Substitutions in a minibinder directed at CutC

The target is the PF03932 family protein CutC from Flavobacteriales.

Target sequence: MLIEICANSLESAVNAEKAGADRIEFCLELGLGGITPSFGMLKTIREHISIPVHVLVRPRSGDFYFSDFEFEGMLRDIELCKELGFDGIVSGVLTQNFSLDLRRTALLIKEASGLCFTFHRAFDWVADPLLVLRQLEDLGVQRILSSGQQRTALQGIELLSDLKSMASNCAIMPGGGVNLANVLTFKNAGFDCVHLSAATLQEVGLNKENLPMSYSPYLEERCRITSNAAIISEIVNKVK

Starting minibinder sequence: MTDDEFFNILLDIVLIIKRARRELGESTEEKDKALFFFMLNFDEKKKDELLVILMKELERVGDKEEIERIRRALAQ

In silico complex, binder last:
């Protein structure tokens, strides 16, 4: 069984490679569920990691119904990953109604031509996972990363097993809450690969005198954050 | 129905046809690639004409449940 590590930094990727992981999914900001790494991070990881690296292409936290600007950026990020010599793309797009966006998925796969394409945990939000499995296979997707539409892959293992038994050309990769205590369950159930972060928290030397940099109202997945033109105009007019 | 929703239904039909033709032994890699490329470069002005052509083929090769799912989607 292959081990894929979701690495949120070069240090995590180096640790994963040294520990014998088979593949990296590279992202930033694990606390948001992962987003696309910067160009500088992509270039640096190519110089330091020898095992296969697949890149998460996800422009923001929140839902998977992207604007045209956001989707254009995703296509350009895939093009960059191809130019830098990565072997895989991890991505996913849905419609506003939580169905698979067939056109945009086809466009992502076309842009990623020659790379392994993994459809990520947006799959855990679809209303009809058996239909979407069929659609993704017909589009040529190589892998689906899923928790079986539950909080953890262990809780979702029945659906994951059903998906695996129904899949013909697509690998089903359990992810979400996979750990040392439960990993053997997925091996014994016959899954070819699993996905986990194996992340721990290390304290940094901050105290109450360090002003927070995060702003908790903007950490809401149910909302989009957009600069308001009317507010900006009022401010501009006030000072000009 | 938005144009994007309509286009996604057209692509859904194409994927059903592709799989069904493959199961019937009527598919070639060349035909499948041409159909996929055509849909990605499709002229929106001809969408109604294309639907007629695709529905005729869907009714020939699709199973009953798939045909009904598509018809329900078009009726919205």
């Amino acid at each position: 069984m292959l081990i894929e590590i979701c690495a949120n930094s070069l240090e995590s990727a180096v640790n994963a490679e040294k520990a014998g992981a088979d593949r990296i999914e590279f992202c930033l900001e694990l606390g948001l569920g992962g987003i696309t790494p910067s160009f500088g991070m992509l270039k640096t990881i190519r110089e330091h990691i020898s095992i296969p690296v697949h890149v998460l292409v996800r422009p923001r936290s929140g839902d998977f119904y992207f604007s045209d600007f956001e989707f254009e950026g995703m296509l350009r990020d895939i093009e960059l990953c191809k130019e830098l010599g990565f072997d895989g793309i991890v991505s996913g797009v849905l419609t506003q109604n939580f169905s698979l966006d067939l056109r945009r998925t086809a466009l992502l796969i076309k842009e990623a031509s020659g790379l392994c394409f993994t459809f990520h945990r947006a799959f855990d939000w679809v209303a009809d996972p058996l239909l979407v499995l069929r659609q993704l296979e017909d589009l040529g997707v190589q892998r689906i990363l899923s928790s079986g539409q539950q909080r953890t892959a262990l809780q979702g293992i029945e659906l994951l097993s059903d998906l695996k038994s129904m899949a013909s050309n697509c690998a089903i990769m359990p992810g979400g809450g996979v750990n040392l205590a439960n990993v053997l369950t997925f091996k014994n159930a016959g899954f070819d690969c699993v996905h986990l972060s194996a992340a721990t928290l290390q304290e940094v030397g901050l105290n109450k005198e360090n002003l927070p940099m995060s702003y908790s109202p903007y950490l809401e997945e149910r909302c989009r954050i957009t600069s308001n033109a009317a507010i900006i105009s009022e401010i501009v007019n006030k000072v000009k | 129905m938005t144009d994007d929703e309509f286009f996604n239904i057209l692509l859904d039909i194409v994927l059903i046809i592709k799989r069904a033709r493959r199961e019937l032994g009527e598919s070639t890699e060349e035909k499948d690639k041409a159909l996929f490329f055509f849909m990605l470069n499709f002229d929106e002005k001809k969408k109604d004409e294309l639907l007629v052509i695709l529905m005729k083929e869907l009714e020939r090769v699709g199973d009953k449940e798939e045909i009904e799912r598509i018809r329900r989607a078009l009726a919205q």

All structures and outcomes described here are computational predictions, and none has been measured experimentally.

The first mutant changes leucine 15 to phenylalanine in helix 1 of the binder, where the leucine rests against target Leu102, Asp138 and Leu139. It ranks lower than the starting design, which remains the baseline. No reliable binding arrangement emerges, possibly because the aromatic ring is too bulky for the space that leucine occupies.

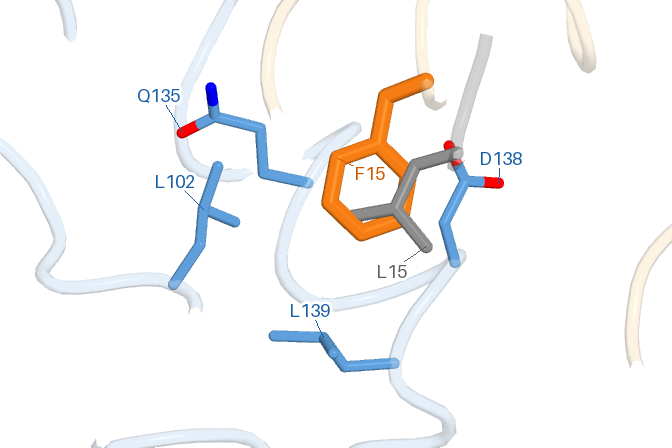
Leucine 15 to phenylalanine, with the old side chain in gray, the new one in orange, and target Leu102, Gln135, Asp138 and Leu139 in blue. Here and below, any dashes link polar atoms that lie close in one sampled model; the text counts only contacts that most of the models share.

A turn further along helix 1, arginine 19 to tyrosine replaces a residue that forms a salt bridge with target Asp138 and lies against target Arg134 despite their like charges. The substitution is predicted to destabilize the complex. The mutant's placement is uncertain, but a neutral tyrosine cannot keep the salt bridge, which may account for the loss.

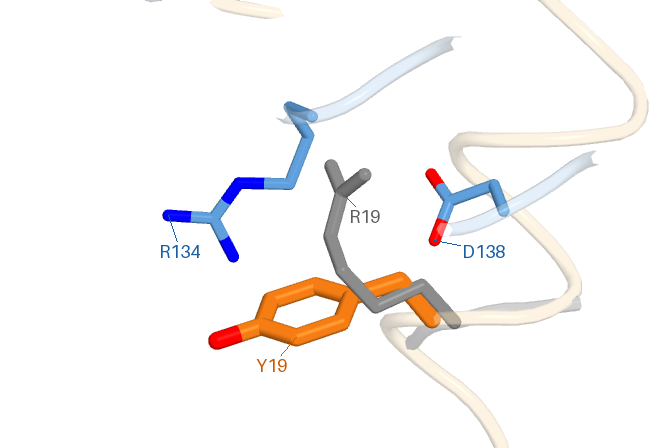
Arginine 19 to tyrosine, overlaid on the baseline pose, with target Arg134 and Asp138.

The next mutant combines phenylalanine 7 to tyrosine with leucine 15 to alanine, both in helix 1. Phe7 contacts target Arg103, while Leu15 meets target Leu102, Asp138 and Leu139. The pair is inferior by the score and yields no dependable pose. Alanine probably leaves the target leucines poorly covered, although its effect cannot be separated from that of the tyrosine.

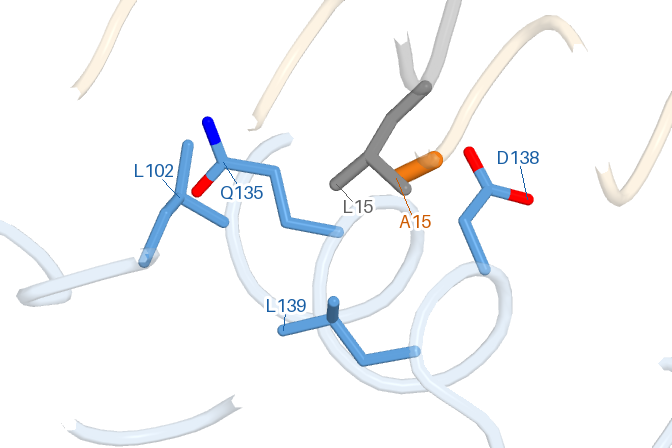
Leucine 15 to alanine, with target Leu102, Gln135, Asp138 and Leu139.

Phenylalanine 7 to isoleucine, made alone, exchanges the ring lying against target Arg103 for a branched aliphatic group. This mutant ranks higher and becomes the baseline. Ile7 touches the same arginine, so the contacts do not explain the gain; the smaller side chain may simply fit better along the arginine's nonpolar stem.

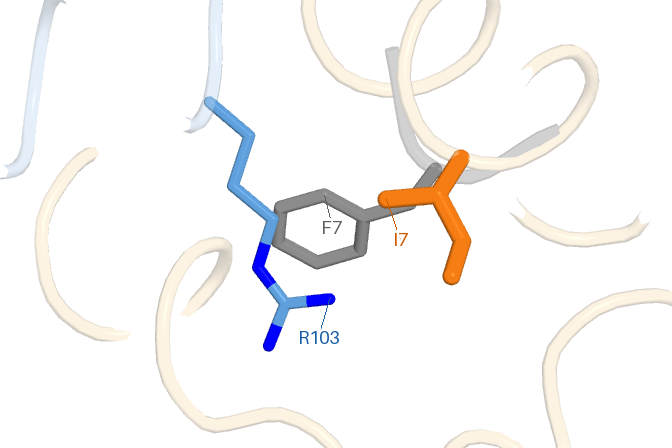
Phenylalanine 7 to isoleucine, beside target Arg103.

Asparagine 8 to aspartate alters the adjacent binder residue, which hydrogen bonds to the backbone of target Leu102 and Arg103. The mutant is predicted to bind much more weakly, and its position on the target is unresolved. Aspartate has nearly the shape of asparagine, but its side chain cannot donate a hydrogen bond, and burying its charge against the backbone is likely to be costly.

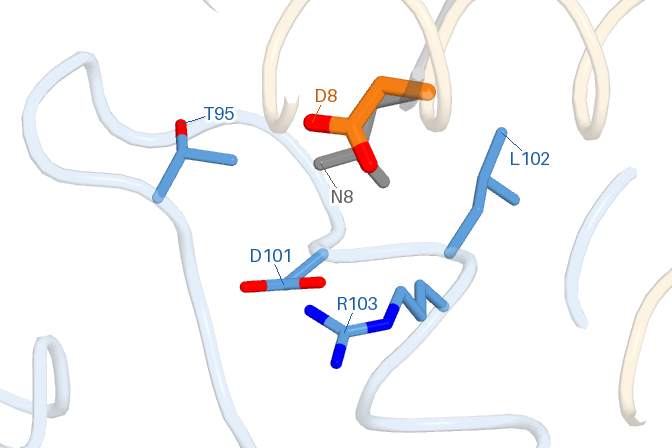
Asparagine 8 to aspartate, with target Thr95, Asp101, Leu102 and Arg103.

Binder arginine 19 is next changed to glutamate. In the current baseline, the arginine pairs with target Asp138, leans on target Arg134 and hydrogen bonds to the latter's backbone. The charge reversal ranks far lower, with no trustworthy pose. Although glutamate could in principle attract Arg134, replacing the salt bridge to Asp138 with a repulsion appears to matter more.

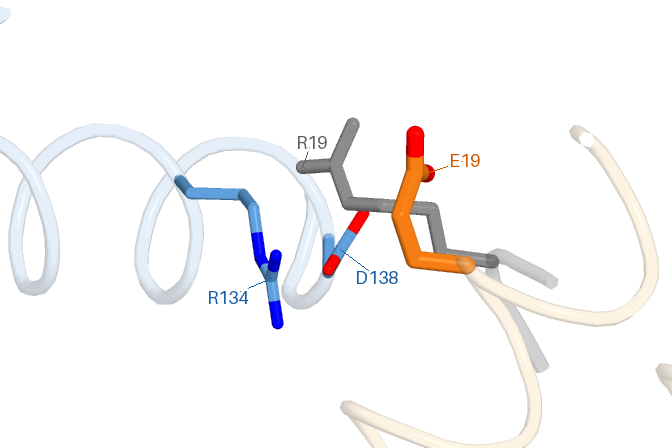
Arginine 19 to glutamate, with target Arg134 and Asp138.

Aspartate 12 to glutamate adds a methylene group to a helix 1 side chain that sits against target Leu102. The mutant is inferior by the score and cannot be placed with confidence. Since the charge is unchanged, the extra length or flexibility is the likely cause.

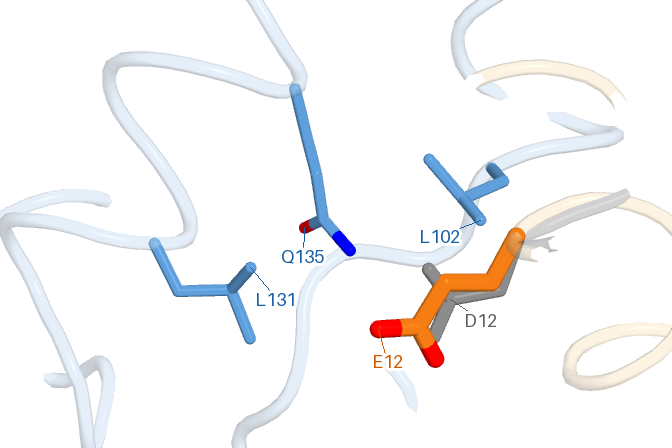
Aspartate 12 to glutamate, with target Leu102, Leu131 and Gln135.

Isoleucine 7 to methionine and leucine 11 to asparagine are made together in helix 1. Both original residues contact target Arg103, and Leu11 also contacts target Leu102. The combination is predicted to destabilize the complex greatly, and no clear binding mode remains. A polar amide is probably a poor partner for Leu102, though the flexible methionine may share responsibility.

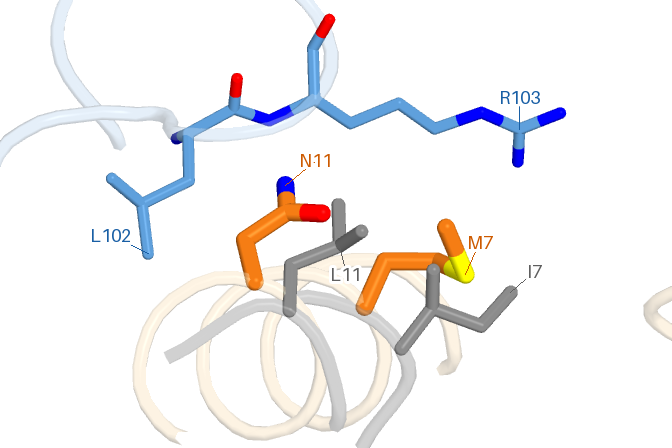
Leucine 11 to asparagine and isoleucine 7 to methionine, overlaid on the baseline pose, with target Leu102 and Arg103.

Arginine 19 to leucine puts a hydrophobic side chain at the binder position that engages target Arg134 and Asp138. This mutant is predicted to bind much more weakly. Its contacts cannot be assigned reliably, but the result suggests that relieving the repulsion from Arg134 does not make up for losing the arginine's polar interactions at this charged patch.

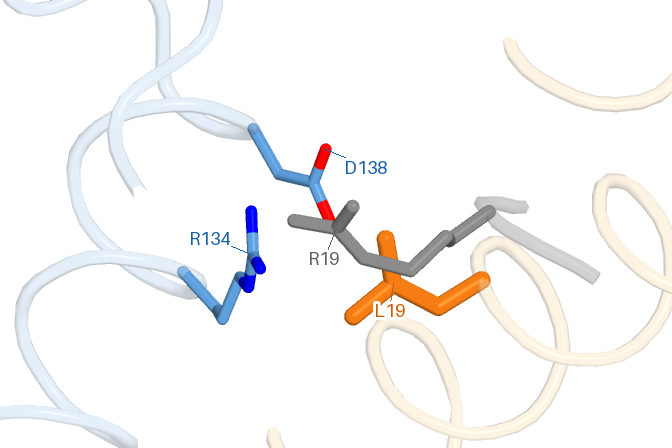
Arginine 19 to leucine, with target Arg134 and Asp138.

Asparagine 8 to lysine replaces the binder's short amide, bonded to the backbone of target Leu102 and Arg103, with a long cationic chain. The mutant ranks far lower and has no well-defined pose. Lysine probably overreaches the backbone site and may be repelled by Arg103. Together with the aspartate result, this points to a preference for a compact, neutral hydrogen-bonding group.

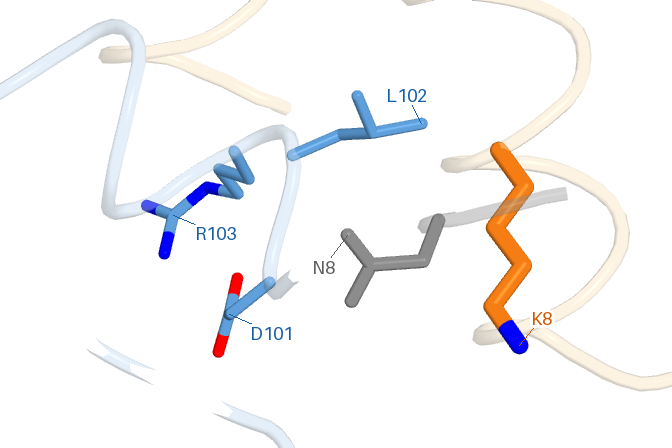
Asparagine 8 to lysine, with target Asp101, Leu102 and Arg103.

Near the start of helix 1, glutamate 5 to serine shortens a residue that only grazes Asn97 in a target loop. The mutant ranks about level with the baseline and is not carried forward. Ser5 makes no persistent contact with the target, suggesting that this peripheral position contributes little.

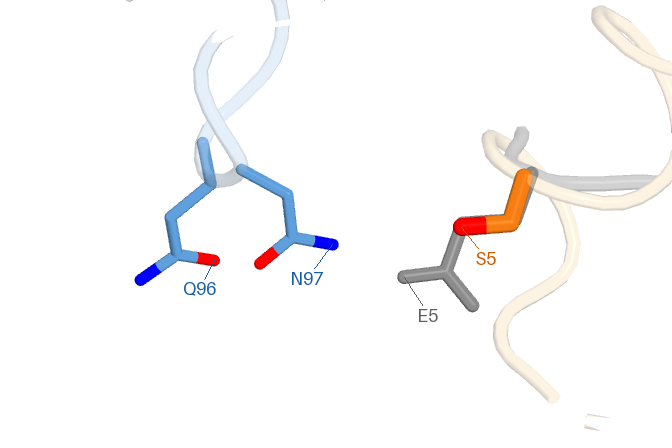
Glutamate 5 to serine, with target Gln96 and Asn97.

Leucine 11 to phenylalanine in helix 1 is paired with phenylalanine 37 to glutamate in helix 2. Leu11 lies against target Leu102 and Arg103, and Phe37 against target Lys110. The double mutant is superior by the score, and both substitutions join Ile7 in the baseline. Phe11 keeps the leucine's partners, while Glu37 forms a salt bridge with Lys110. Binder Asn8 now packs against Leu102 and trades its backbone hydrogen bond with target Arg103 for one with target Leu100, and binder Arg19 loses its bond to the backbone of target Arg134. Fuller packing, the new charge pair or both could underlie the gain.

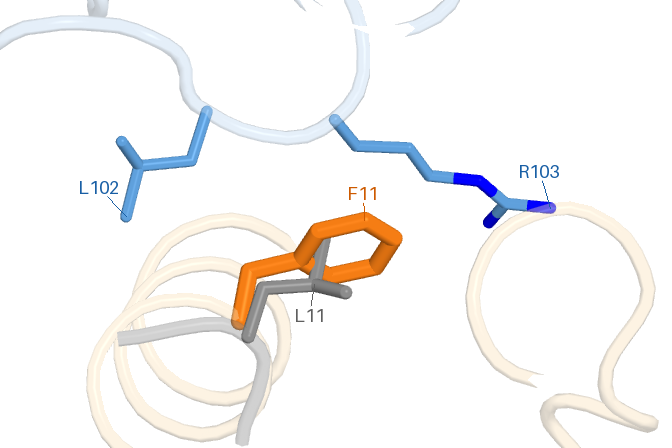
Leucine 11 to phenylalanine, with target Leu102 and Arg103.

Phenylalanine 36 to glutamine, in helix 2, removes a ring that contacts target Ala106 and Leu139. Predicted binding is essentially unchanged, and the baseline is retained. Gln36 has no lasting target contact, and the binder also loses the Lys18 hydrogen bond to the backbone of target Asp138, the Glu37 salt bridge and the packing of Leu40 against target Leu107. That these losses cost so little hints that the phenylalanine carries a penalty of its own.

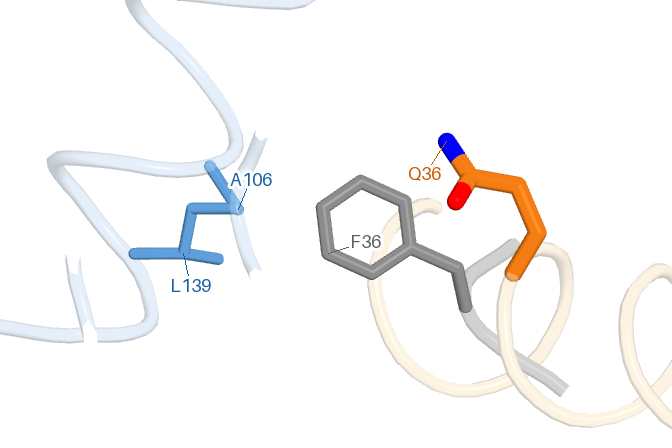
Phenylalanine 36 to glutamine, with target Ala106 and Leu139.

Phenylalanine 36 to methionine instead offers target Ala106 and Leu139 a flexible, nonpolar chain. This mutant is predicted to bind much more tightly and is adopted as the baseline. Met36 only brushes those residues, and binder Leu40 loses its contact with Ala106, so added contacts are not the explanation. Methionine may relieve crowding by the ring while preserving a hydrophobic character that glutamine lacks.

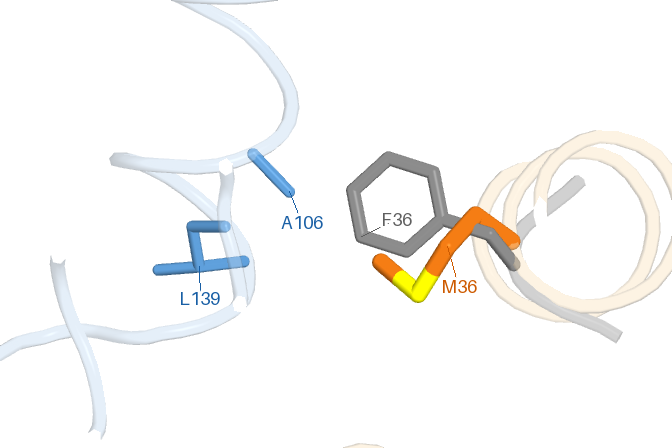
Phenylalanine 36 to methionine, with target Ala106 and Leu139.

Phenylalanine 11 to aspartate and glutamate 37 to glutamine together alter the binder's ring against target Leu102 and Arg103 and its salt bridge to target Lys110. The mutant is far inferior by the score, and no credible complex is obtained. A carboxylate beside Leu102 and the loss of the charge pair are both plausible causes, and their shares are unknown.

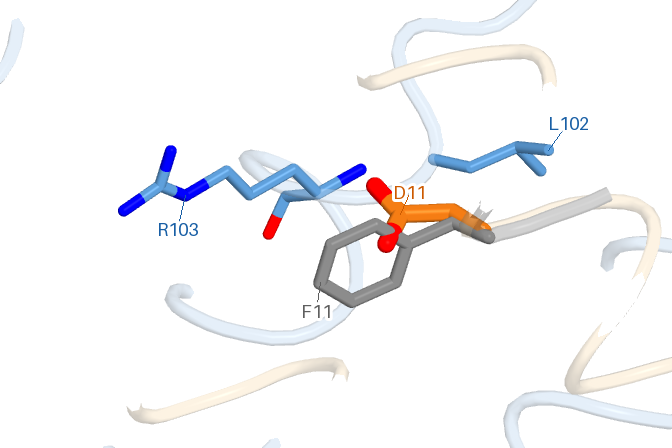
Phenylalanine 11 to aspartate, overlaid on the baseline pose, with target Leu102 and Arg103.

Arginine 19 to glutamine places a neutral polar group where the binder contacts target Arg134 and pairs with target Asp138. The substitution is predicted to destabilize the complex. Gln19 makes only glancing contact with Asp138. Elsewhere, binder Asn8 exchanges its bond to target Leu100 and its packing against Leu102 for hydrogen bonds to target Asp101 and the Arg103 backbone, and binder Leu40 regains target Ala106. Every replacement tried for Arg19 lacks its positive charge, which makes the missing salt bridge the likeliest common cause.

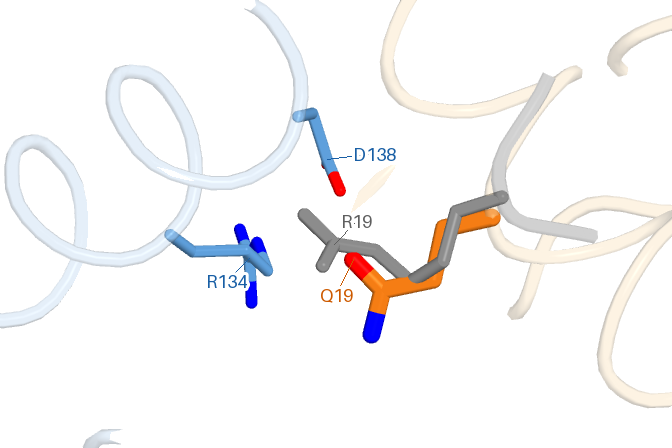
Arginine 19 to glutamine, with target Arg134 and Asp138.

Phenylalanine 11 to tyrosine is combined with valine 52 to proline. Binder Phe11 covers target Leu102 and Arg103, whereas Val52, in helix 3, makes no regular target contact. The mutant ranks far lower. The binder shifts, with Tyr11 contacting target Leu102, Leu131, Gln135 and Asp138 and hydrogen bonding to Asp138 and the backbone of Arg134 and Gln135; Pro52 remains uninvolved. Binder Asp4 and Leu15 reach target Thr95 and Arg134, respectively, and binder Lys18 forms a salt bridge with Asp138. However, binder Asn8 loses its bonds to the backbone of target Leu100 and Leu102, and binder Glu5 its bond to target Asn97. The hydroxyl may draw helix 1 out of position, or the proline may distort helix 3.

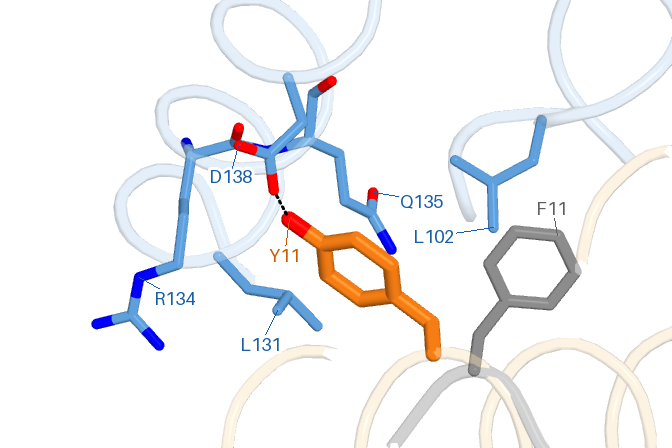
Phenylalanine 11 to tyrosine, with the baseline binder overlaid on the new pose, and target Leu102, Leu131, Arg134, Gln135 and Asp138.

Leucine 40 to valine shortens a helix 2 residue that rests on target Leu107. The mutant is predicted to bind more weakly. Val40 touches target Ala106, Leu107 and Lys110, but binder Asp12 loses contact with target Leu102. That loss, or valine's lower helix propensity, may outweigh the wider local contact.

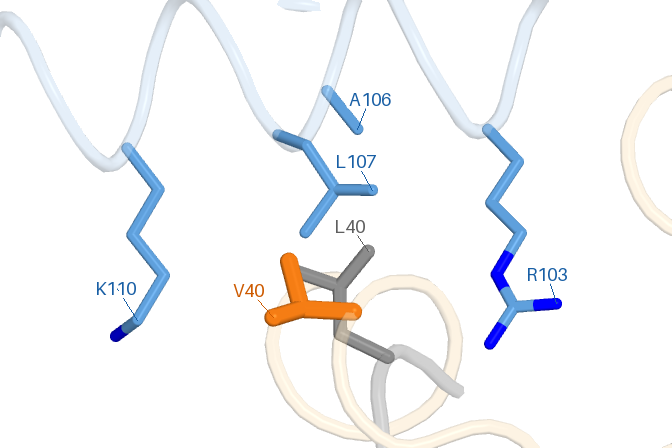
Leucine 40 to valine, with target Arg103, Ala106, Leu107 and Lys110.

The best design overall is therefore the baseline carrying Ile7, Phe11, Met36 and Glu37. It ranks far higher than the starting design, and its interface is predicted with confidence.

Final sequence: MTDDEFINILFDIVLIIKRARRELGESTEEKDKALMEFMLNFDEKKKDELLVILMKELERVGDKEEIERIRRALAQ

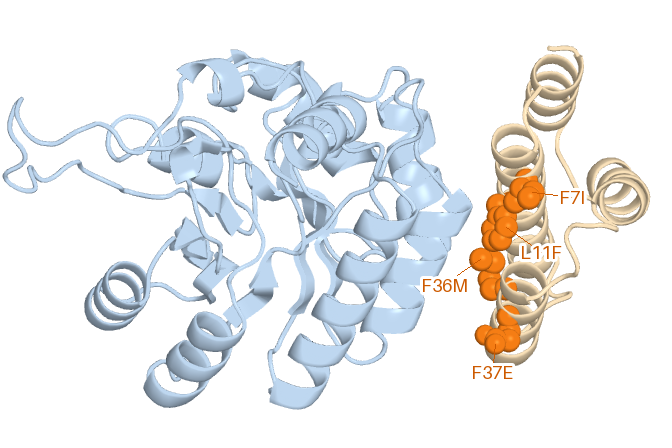
The final complex, with the target in pale blue, the binder in pale orange and the side chains that differ from the start as orange spheres.

The predictions favor a binder whose helix 1 covers target Leu102, Leu139 and Arg103 with well-fitted nonpolar side chains: isoleucine at position 7, leucine at 15 and phenylalanine at 11, although position 11 is only ever varied alongside another. Among the binder's polar residues, they favor asparagine at 8 to bond with the target backbone, the shorter aspartate at 12, and arginine at 19 to pair with target Asp138. On helix 2, they favor methionine at 36, leucine at 40 and, in company with Phe11, glutamate at 37 facing target Lys110. Salt bridges from binder Glu44 and Glu66 to target Arg103 and Arg134, respectively, also appear in the modelled interface, as do contacts from binder Lys18 and Arg69, but these positions are untested. Binder position 5 tolerates serine. The predictions disfavor either charge at position 8, removal of the positive charge at 19, a bulky ring at 15, and the combinations that shrink residue 15 or make residue 11 polar, including the one that puts proline in helix 3.